# Design review: a nanobody against a Veillonella Rrf2 regulator

The target is an Rrf2 family transcriptional regulator from an unclassified Veillonella, possibly a single domain of it. The binder is a 115-residue nanobody.

Target sequence: MKMSIGVEYALHCLLPMIDLQDKSPATVKNLALYQGISESYLAKIFTKLTKAKLVQAEPGVKGGYRLAQSPADISFLDIFEAVEGKDSFFRCKAVRHASILLQEEETVPPPYKTPCAVRKIMSGSEEAFKGYLQQYTLAWLHHYTYTEVLSEQDRLDTIEWFKSQSNGN

Starting nanobody: EVQLVESGGGLVQAGESLRLSCAASGSILNAIKNGWYRQPPGKQREGVAAILGSGNTRYAESVKGRFAISKANAKNTVYLQMNSLRPEDTAVYYCKVVEFLSAYWGQGTQVTVSS

Structure prediction before any mutation:
Amino acid sequence: MKMSIGVEYALHCLLPMIDLQDKSPATVKNLALYQGISESYLAKIFTKLTKAKLVQAEPGVKGGYRLAQSPADISFLDIFEAVEGKDSFFRCKAVRHASILLQEEETVPPPYKTPCAVRKIMSGSEEAFKGYLQQYTLAWLHHYTYTEVLSEQDRLDTIEWFKSQSNGN
Amino acid sequence: EVQLVESGGGLVQAGESLRLSCAASGSILNAIKNGWYRQPPGKQREGVAAILGSGNTRYAESVKGRFAISKANAKNTVYLQMNSLRPEDTAVYYCKVVEFLSAYWGQGTQVTVSS
């Protein structure tokens, strides 16, 4: 399993949107400029975020979006699953593939049970990963960022940056 | 990851000028903010000047009218022109770049202004 860079880009884009909700919707163009990435790539991420109902298009604003839920209700897991999908990390049915099993045309008994220890550990690893991401929300990220990493002035300067892109185009 | 290297510090007489440079190892084109901070002897680090991604500038009251911040995006360099220097401008000067959700700092350059 690989986590694509798209999850990081989504998190980085959704964070400033918290501060922009009241004044002007964030646009994919400006968010892509903010991160220094392709606008078309980010648009694909926002299509997935919209499908998962984490963001919504702003009527009357080309390429504009706002958060569709409270930042406290959007977990890192929600964002991960929106971008990467909800499929299991470990394909249990693929592990149980009958090619090495006793499936024959006329005499093969029903499939045996999967080895409990292997499945238990791999499923437990997936649960631990998802459980970790579930603990953190966009609200947590916003608070942590502006108390531990950046300053309040840095937050205000970020808001001004987005406003200046809207005015000057 | 961006590395920042300040230069242009030194010892000068009151009333003279210095120009500090901050060379970045990567693009600063889309930085939210480029800033200069200073730490006077025995005091906490304080903001001196900032140039925002919008082009707007901000200065501490103690340096307004004497210092000017600018940047050359093509050179990935931020400048601080310091005119009419005073002994109270003596400090280690640091540059800072805010990019995305990260802040990057240089190691600092000493400016000493004698009377």

Numbering runs sequentially along each chain and follows no antibody scheme. The site on the target is mostly helical. One part, including H12, L15, L33, Y34 and Q35, offers aromatic, aliphatic and polar surfaces. The other lies between Y146 and S164 and includes the acidic D154, D157 and E160.

In the starting nanobody, I32 of CDR1 spans the two parts, while F100 and L101 of CDR3 cover the first. Binder K33, R58 and K96 form salt bridges with the aspartates of the second.

All structures and binding effects here are computed estimates that await experimental confirmation. Each mutant is built on, and compared with, the baseline, meaning the best design so far.

## CDR2 and the acidic helix

With G53E/R58W, the binder is predicted to hold the target far less firmly. In the baseline, binder G53 just grazes target W161, while R58 lies against target Q153 and forms a salt bridge with D157. The mutant cannot be placed reliably on the target, so its contacts are unknown. Removing a positive charge and adding a negative one beside an acidic helix is a plausible cause, as is the added bulk, but the two changes cannot be judged separately. Neither is kept.

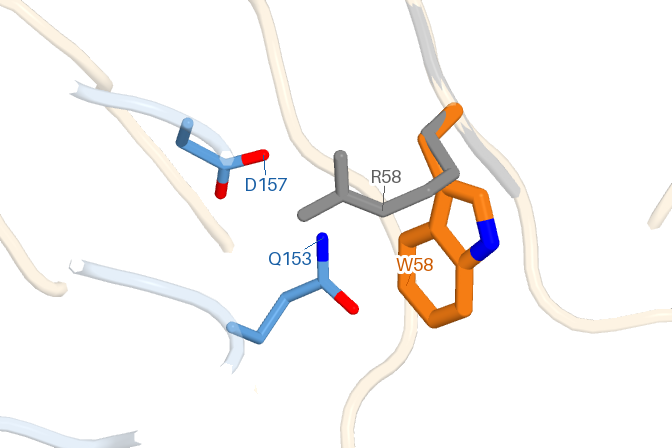
R58W near target Q153 and D157, with the mutant laid onto the earlier design's pose, the old side chain in gray, the new one in orange and target residues in blue. Each close-up shows one of several predicted models, with close polar atoms joined by dashes; some don't hold up in repeat predictions, and the text doesn't count them.

## CDR1 and CDR3 across the site

It seems from the prediction that L29A/F100H is favorable to binding. Binder position 29, in CDR1, makes no lasting target contact as either leucine or alanine. In CDR3, F100 rests against target Y34 and Q35 and hydrogen-bonds to Y34 through its own backbone. H100 preserves this and adds hydrogen bonds to the backbone of those target residues. A polar ring may suit the exposed backbone, but the gain could also come from L29A acting on loop shape. Both changes enter the baseline.

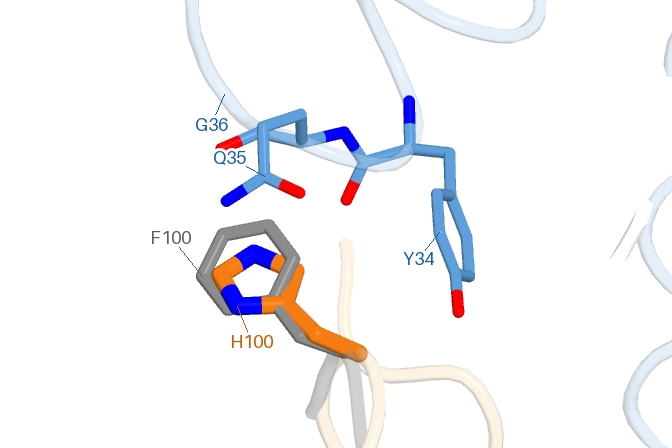
F100H beside target Y34, Q35 and G36.

Should the binder carry K33S, its affinity is expected to rise. Binder K33, in CDR1, forms salt bridges with target D154 and D157 and leans on D157, whereas serine only brushes them. The lost contacts do not explain the improvement. Perhaps confining a long, charged side chain and stripping away its water costs more than it returns, since binder K96 and R58 already pair with these aspartates. K33S is carried forward.

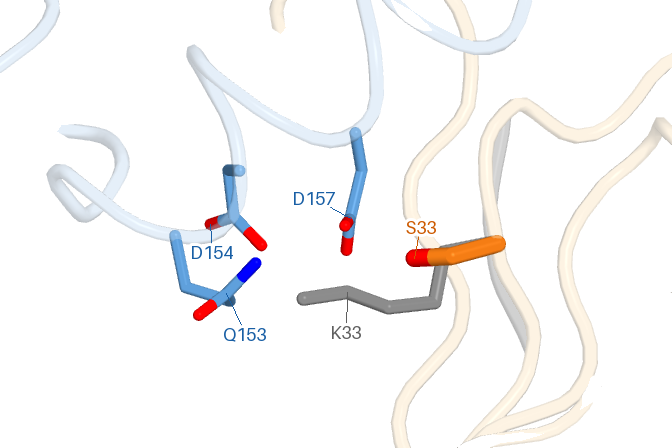
K33S facing target Q153, D154 and D157.

Carrying L101M, the binder is predicted to attach with about equal firmness. This CDR3 leucine sits against target H12 and L15, and methionine keeps those contacts while reaching target L141. The extra reach brings no clear benefit, possibly because a more flexible side chain costs more to hold still. The baseline keeps leucine.

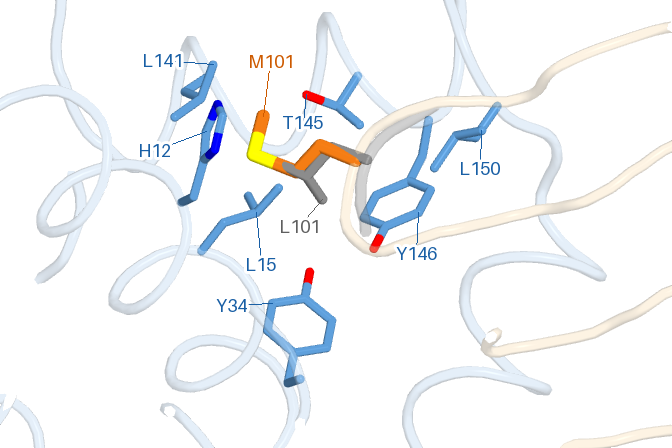
L101M among target H12, L15, Y34, L141 and their neighbors.

As for A103F, the modelled binder binds more loosely. Alanine at this CDR3 position scarcely reaches target V149 and L150, and phenylalanine lies directly against them. The hydrophobic match looks reasonable, so the contacts alone do not account for the loss; fitting the ring may strain the loop. Alanine stays.

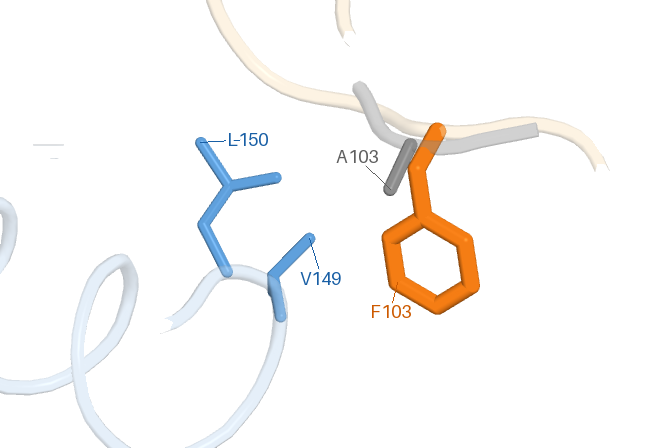
A103F next to target V149 and L150.

## CDR1 and CDR2 around target D157

With S33R/L52F, the binder's predicted hold on the target is far weaker. Beforehand, binder S33 lightly touches target D154 and D157, and L52 of CDR2 rests on target D157 and E160. No dependable bound arrangement emerges for the mutant. Both changes add bulk against the same stretch of helix, so crowding may outweigh any attraction between arginine and the acids. Neither can be blamed alone, and both are dropped.

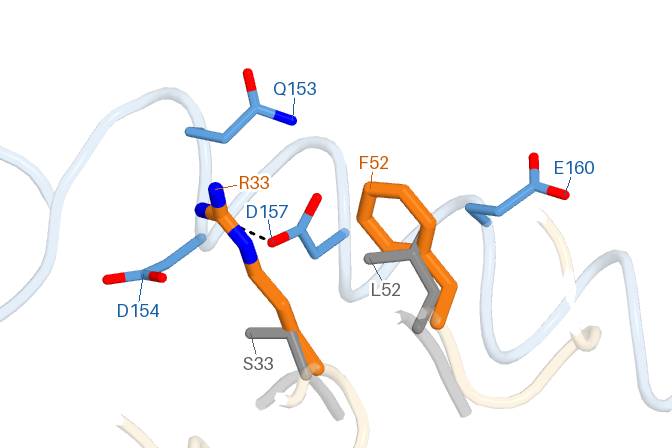
S33R/L52F opposite target Q153, D154, D157 and E160.

It seems that I32V, placed in the baseline, is inconsequential for computed binding. Binder I32 nestles among target Y34, D157, T158 and W161. Valine, one carbon smaller, keeps D157 and T158 but loses the aromatic residues. This suggests that a smaller branched hydrophobic side chain supplies most of what the position needs. The baseline retains isoleucine.

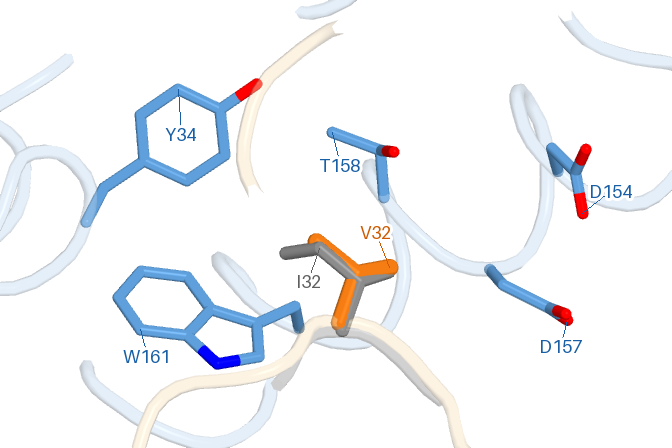
I32V with target Y34, D154, D157, T158 and W161.

## Along CDR3

Should the binder carry H100F, its predicted affinity holds about steady. Binder H100 contacts target Y34 and Q35 and hydrogen-bonds to the Y34 backbone. Restoring phenylalanine gives up that bond but adds contact with target H12, and binder L101 now reaches target Y34. These effects may offset each other, and the result cautions against crediting histidine alone for the earlier gain from L29A/F100H. H100 remains.

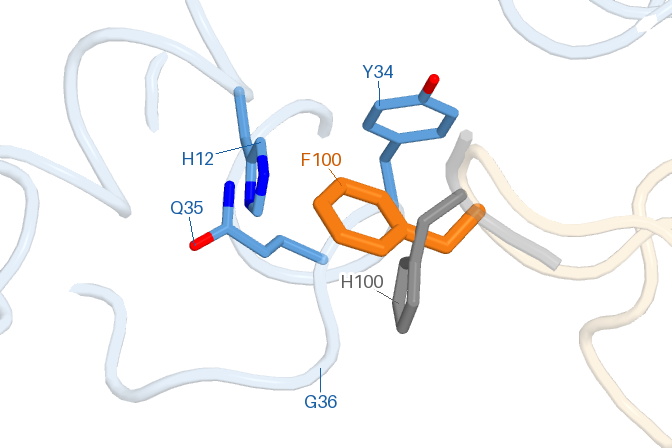
H100F beside target H12, Y34, Q35 and G36.

Carrying L101I, the binder is expected to attach about as firmly as the baseline. Isoleucine meets target H12 and L15 just as leucine does, although binder H100 loses its hydrogen bond to the target Y34 backbone. Neither the altered branching nor that bond appears to matter much. The change is not adopted.

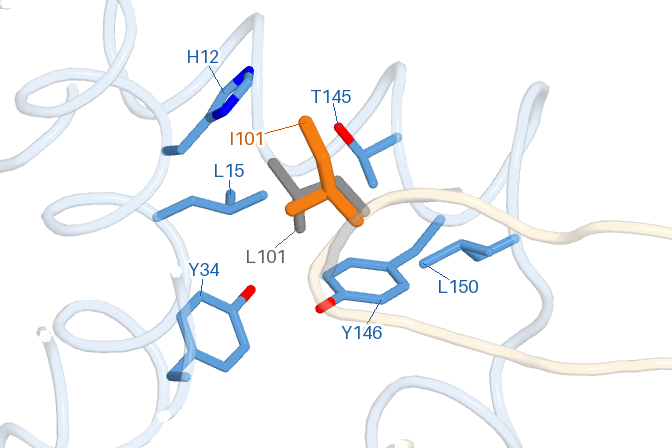
L101I among target H12, L15, Y34, T145, Y146 and L150.

For S102N, computed binding is much like the baseline's. Serine and asparagine both only skim target L150, so this swap of small polar residues probably involves too little target surface to matter. The binder keeps S102.

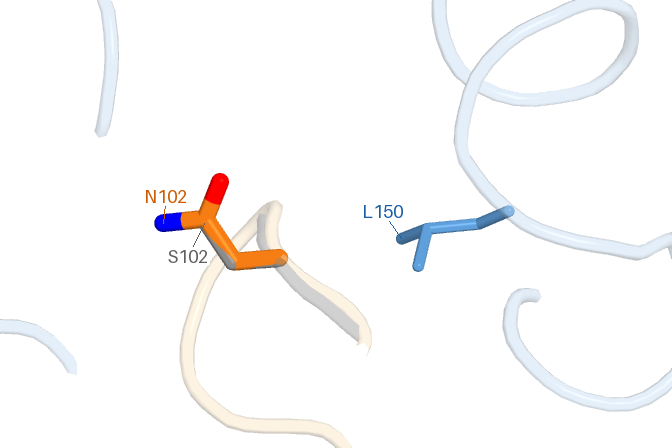
S102N near target L150.

With E99Q, the binder is predicted to hold the target more firmly. Neither glutamate nor glutamine makes a persistent target contact here. Nearby, binder L101 gains contact with target Y34, while H100 loses its hydrogen bond to that residue's backbone. The benefit is presumably indirect: removing a negative charge may ease repulsion from the acidic helix or let CDR3 settle differently. E99Q joins the baseline.

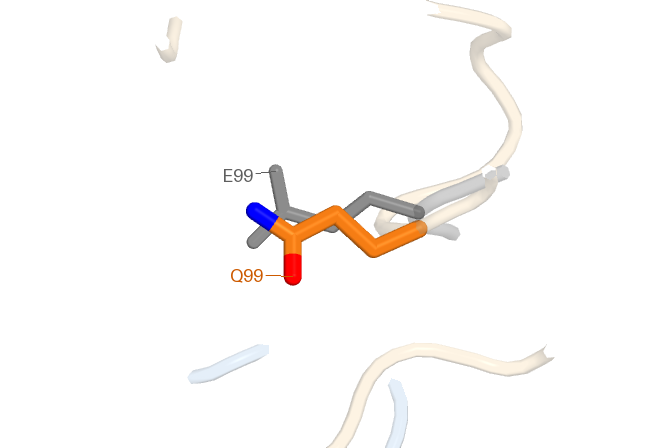
E99Q, with no target residue close enough to be drawn.

It seems that V98G is strongly unfavorable to predicted binding. Binder V98 lies against target D154, and glycine has no stable contact with the target. New contacts appear elsewhere, from binder S33, L52 and H100 to target D157, E160 and Y34 respectively, but they do not compensate. Valine likely both fills space and braces CDR3, whereas glycine leaves a gap and a more flexible backbone. V98 stays.

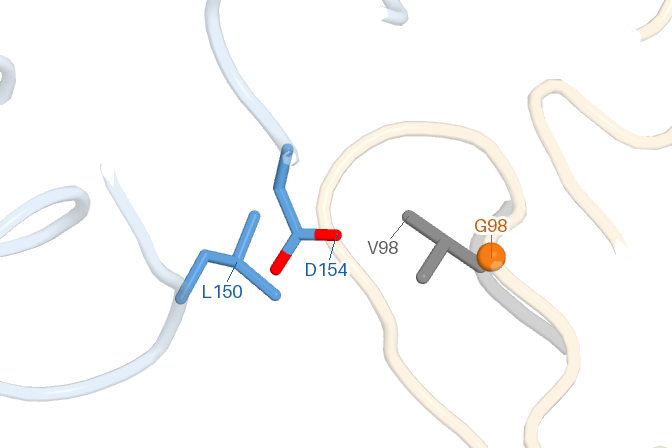
V98G beside target L150 and D154.

## CDR2 at target D157 and E160

Should the binder carry L52Y, its affinity is expected to fall sharply. Tyrosine touches target D157 as leucine does, but its neighbors suffer. Binder S54 and N56 lose their hydrogen bonds to target E160, and S54 no longer rests against it. The larger ring probably displaces this part of CDR2. That reading also fits S33R/L52F, though it does not establish the cause there. Leucine is retained.

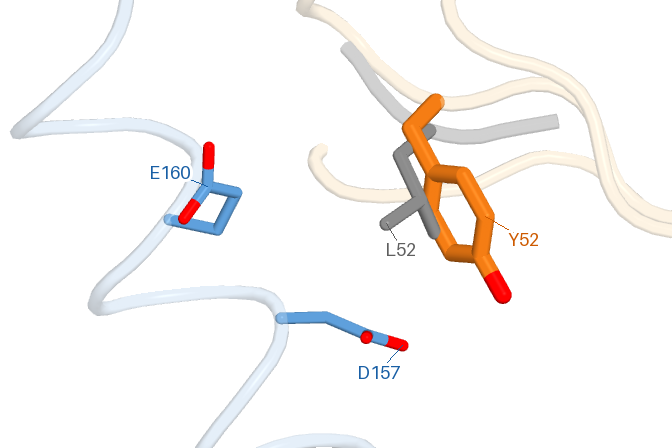
L52Y facing target D157 and E160.

## CDR3 at target H12, L15, Y34 and Q35

Carrying H100L, the modelled binder attaches with about the same firmness. In this baseline, binder H100 contacts target Q35 and hydrogen-bonds to its backbone. Leucine cannot make that side-chain bond but covers target Y34 and Q35, while binder L101 loses touch with Y34. The position apparently requires neither a ring nor a polar side chain. The baseline is unchanged.

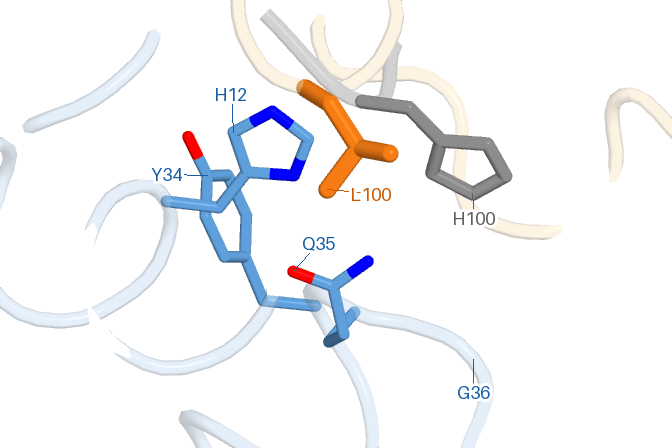
H100L with target H12, Y34, Q35 and G36.

In the case of L101Y, predicted binding is looser. Binder L101 sits against target H12, L15 and Y34. Tyrosine keeps these contacts, reaches target P16 and hydrogen-bonds to Y34, so the contacts do not explain the decline. Since methionine and isoleucine are tolerated, the patch may accommodate an aliphatic side chain more easily than a large, rigid ring with a hydroxyl to bury. L101 stays.

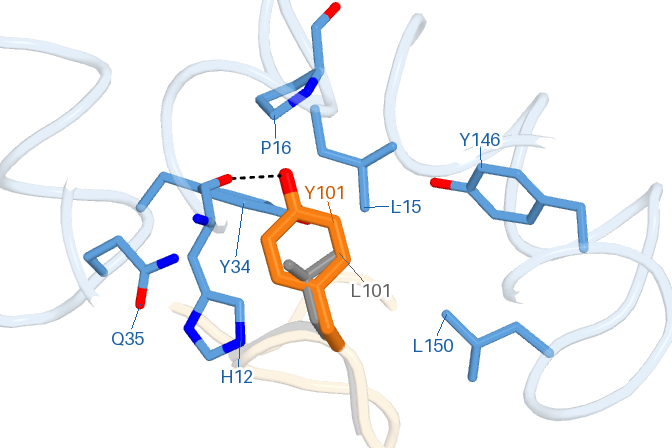
L101Y among target H12, L15, P16, Y34 and their neighbors.

## The whole interface

The best design is the baseline established by E99Q. It carries L29A/K33S/E99Q/F100H and is predicted to bind far better than the starting nanobody, with a confidently modelled interface.

Final nanobody: EVQLVESGGGLVQAGESLRLSCAASGSIANAISNGWYRQPPGKQREGVAAILGSGNTRYAESVKGRFAISKANAKNTVYLQMNSLRPEDTAVYYCKVVQHLSAYWGQGTQVTVSS

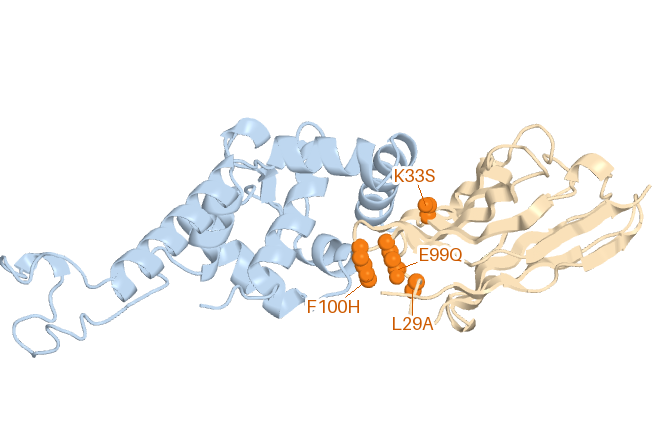
The final complex, with the target in pale blue, the binder in pale orange and side chains that differ from the start as orange spheres.

Along the acidic helix, the predictions favor selective charge pairing and a close fit. Binder R58 pairs with target D157, K96 pairs with target D154, and S54 and N56 hydrogen-bond to target E160, although none of these binder residues is tested alone. Moderate aliphatic side chains suit binder positions 52 and 98, where leucine and valine rest against the helix. Serine is preferred to lysine at binder position 33, and neutral glutamine to glutamate at 99.

Toward target H12, L15, Y34 and Q35, the predictions allow more choice. Binder position 32 accepts isoleucine or valine, 100 accepts histidine, phenylalanine or leucine, and 101 accepts leucine, isoleucine or methionine.

They disfavor glycine at binder position 98, tyrosine at 52 or 101, phenylalanine at 103, and the combinations G53E/R58W and S33R/L52F. Overall, modelled binding favors side chains that fit the available space, and an extra aromatic contact or salt bridge is no guarantee of a gain.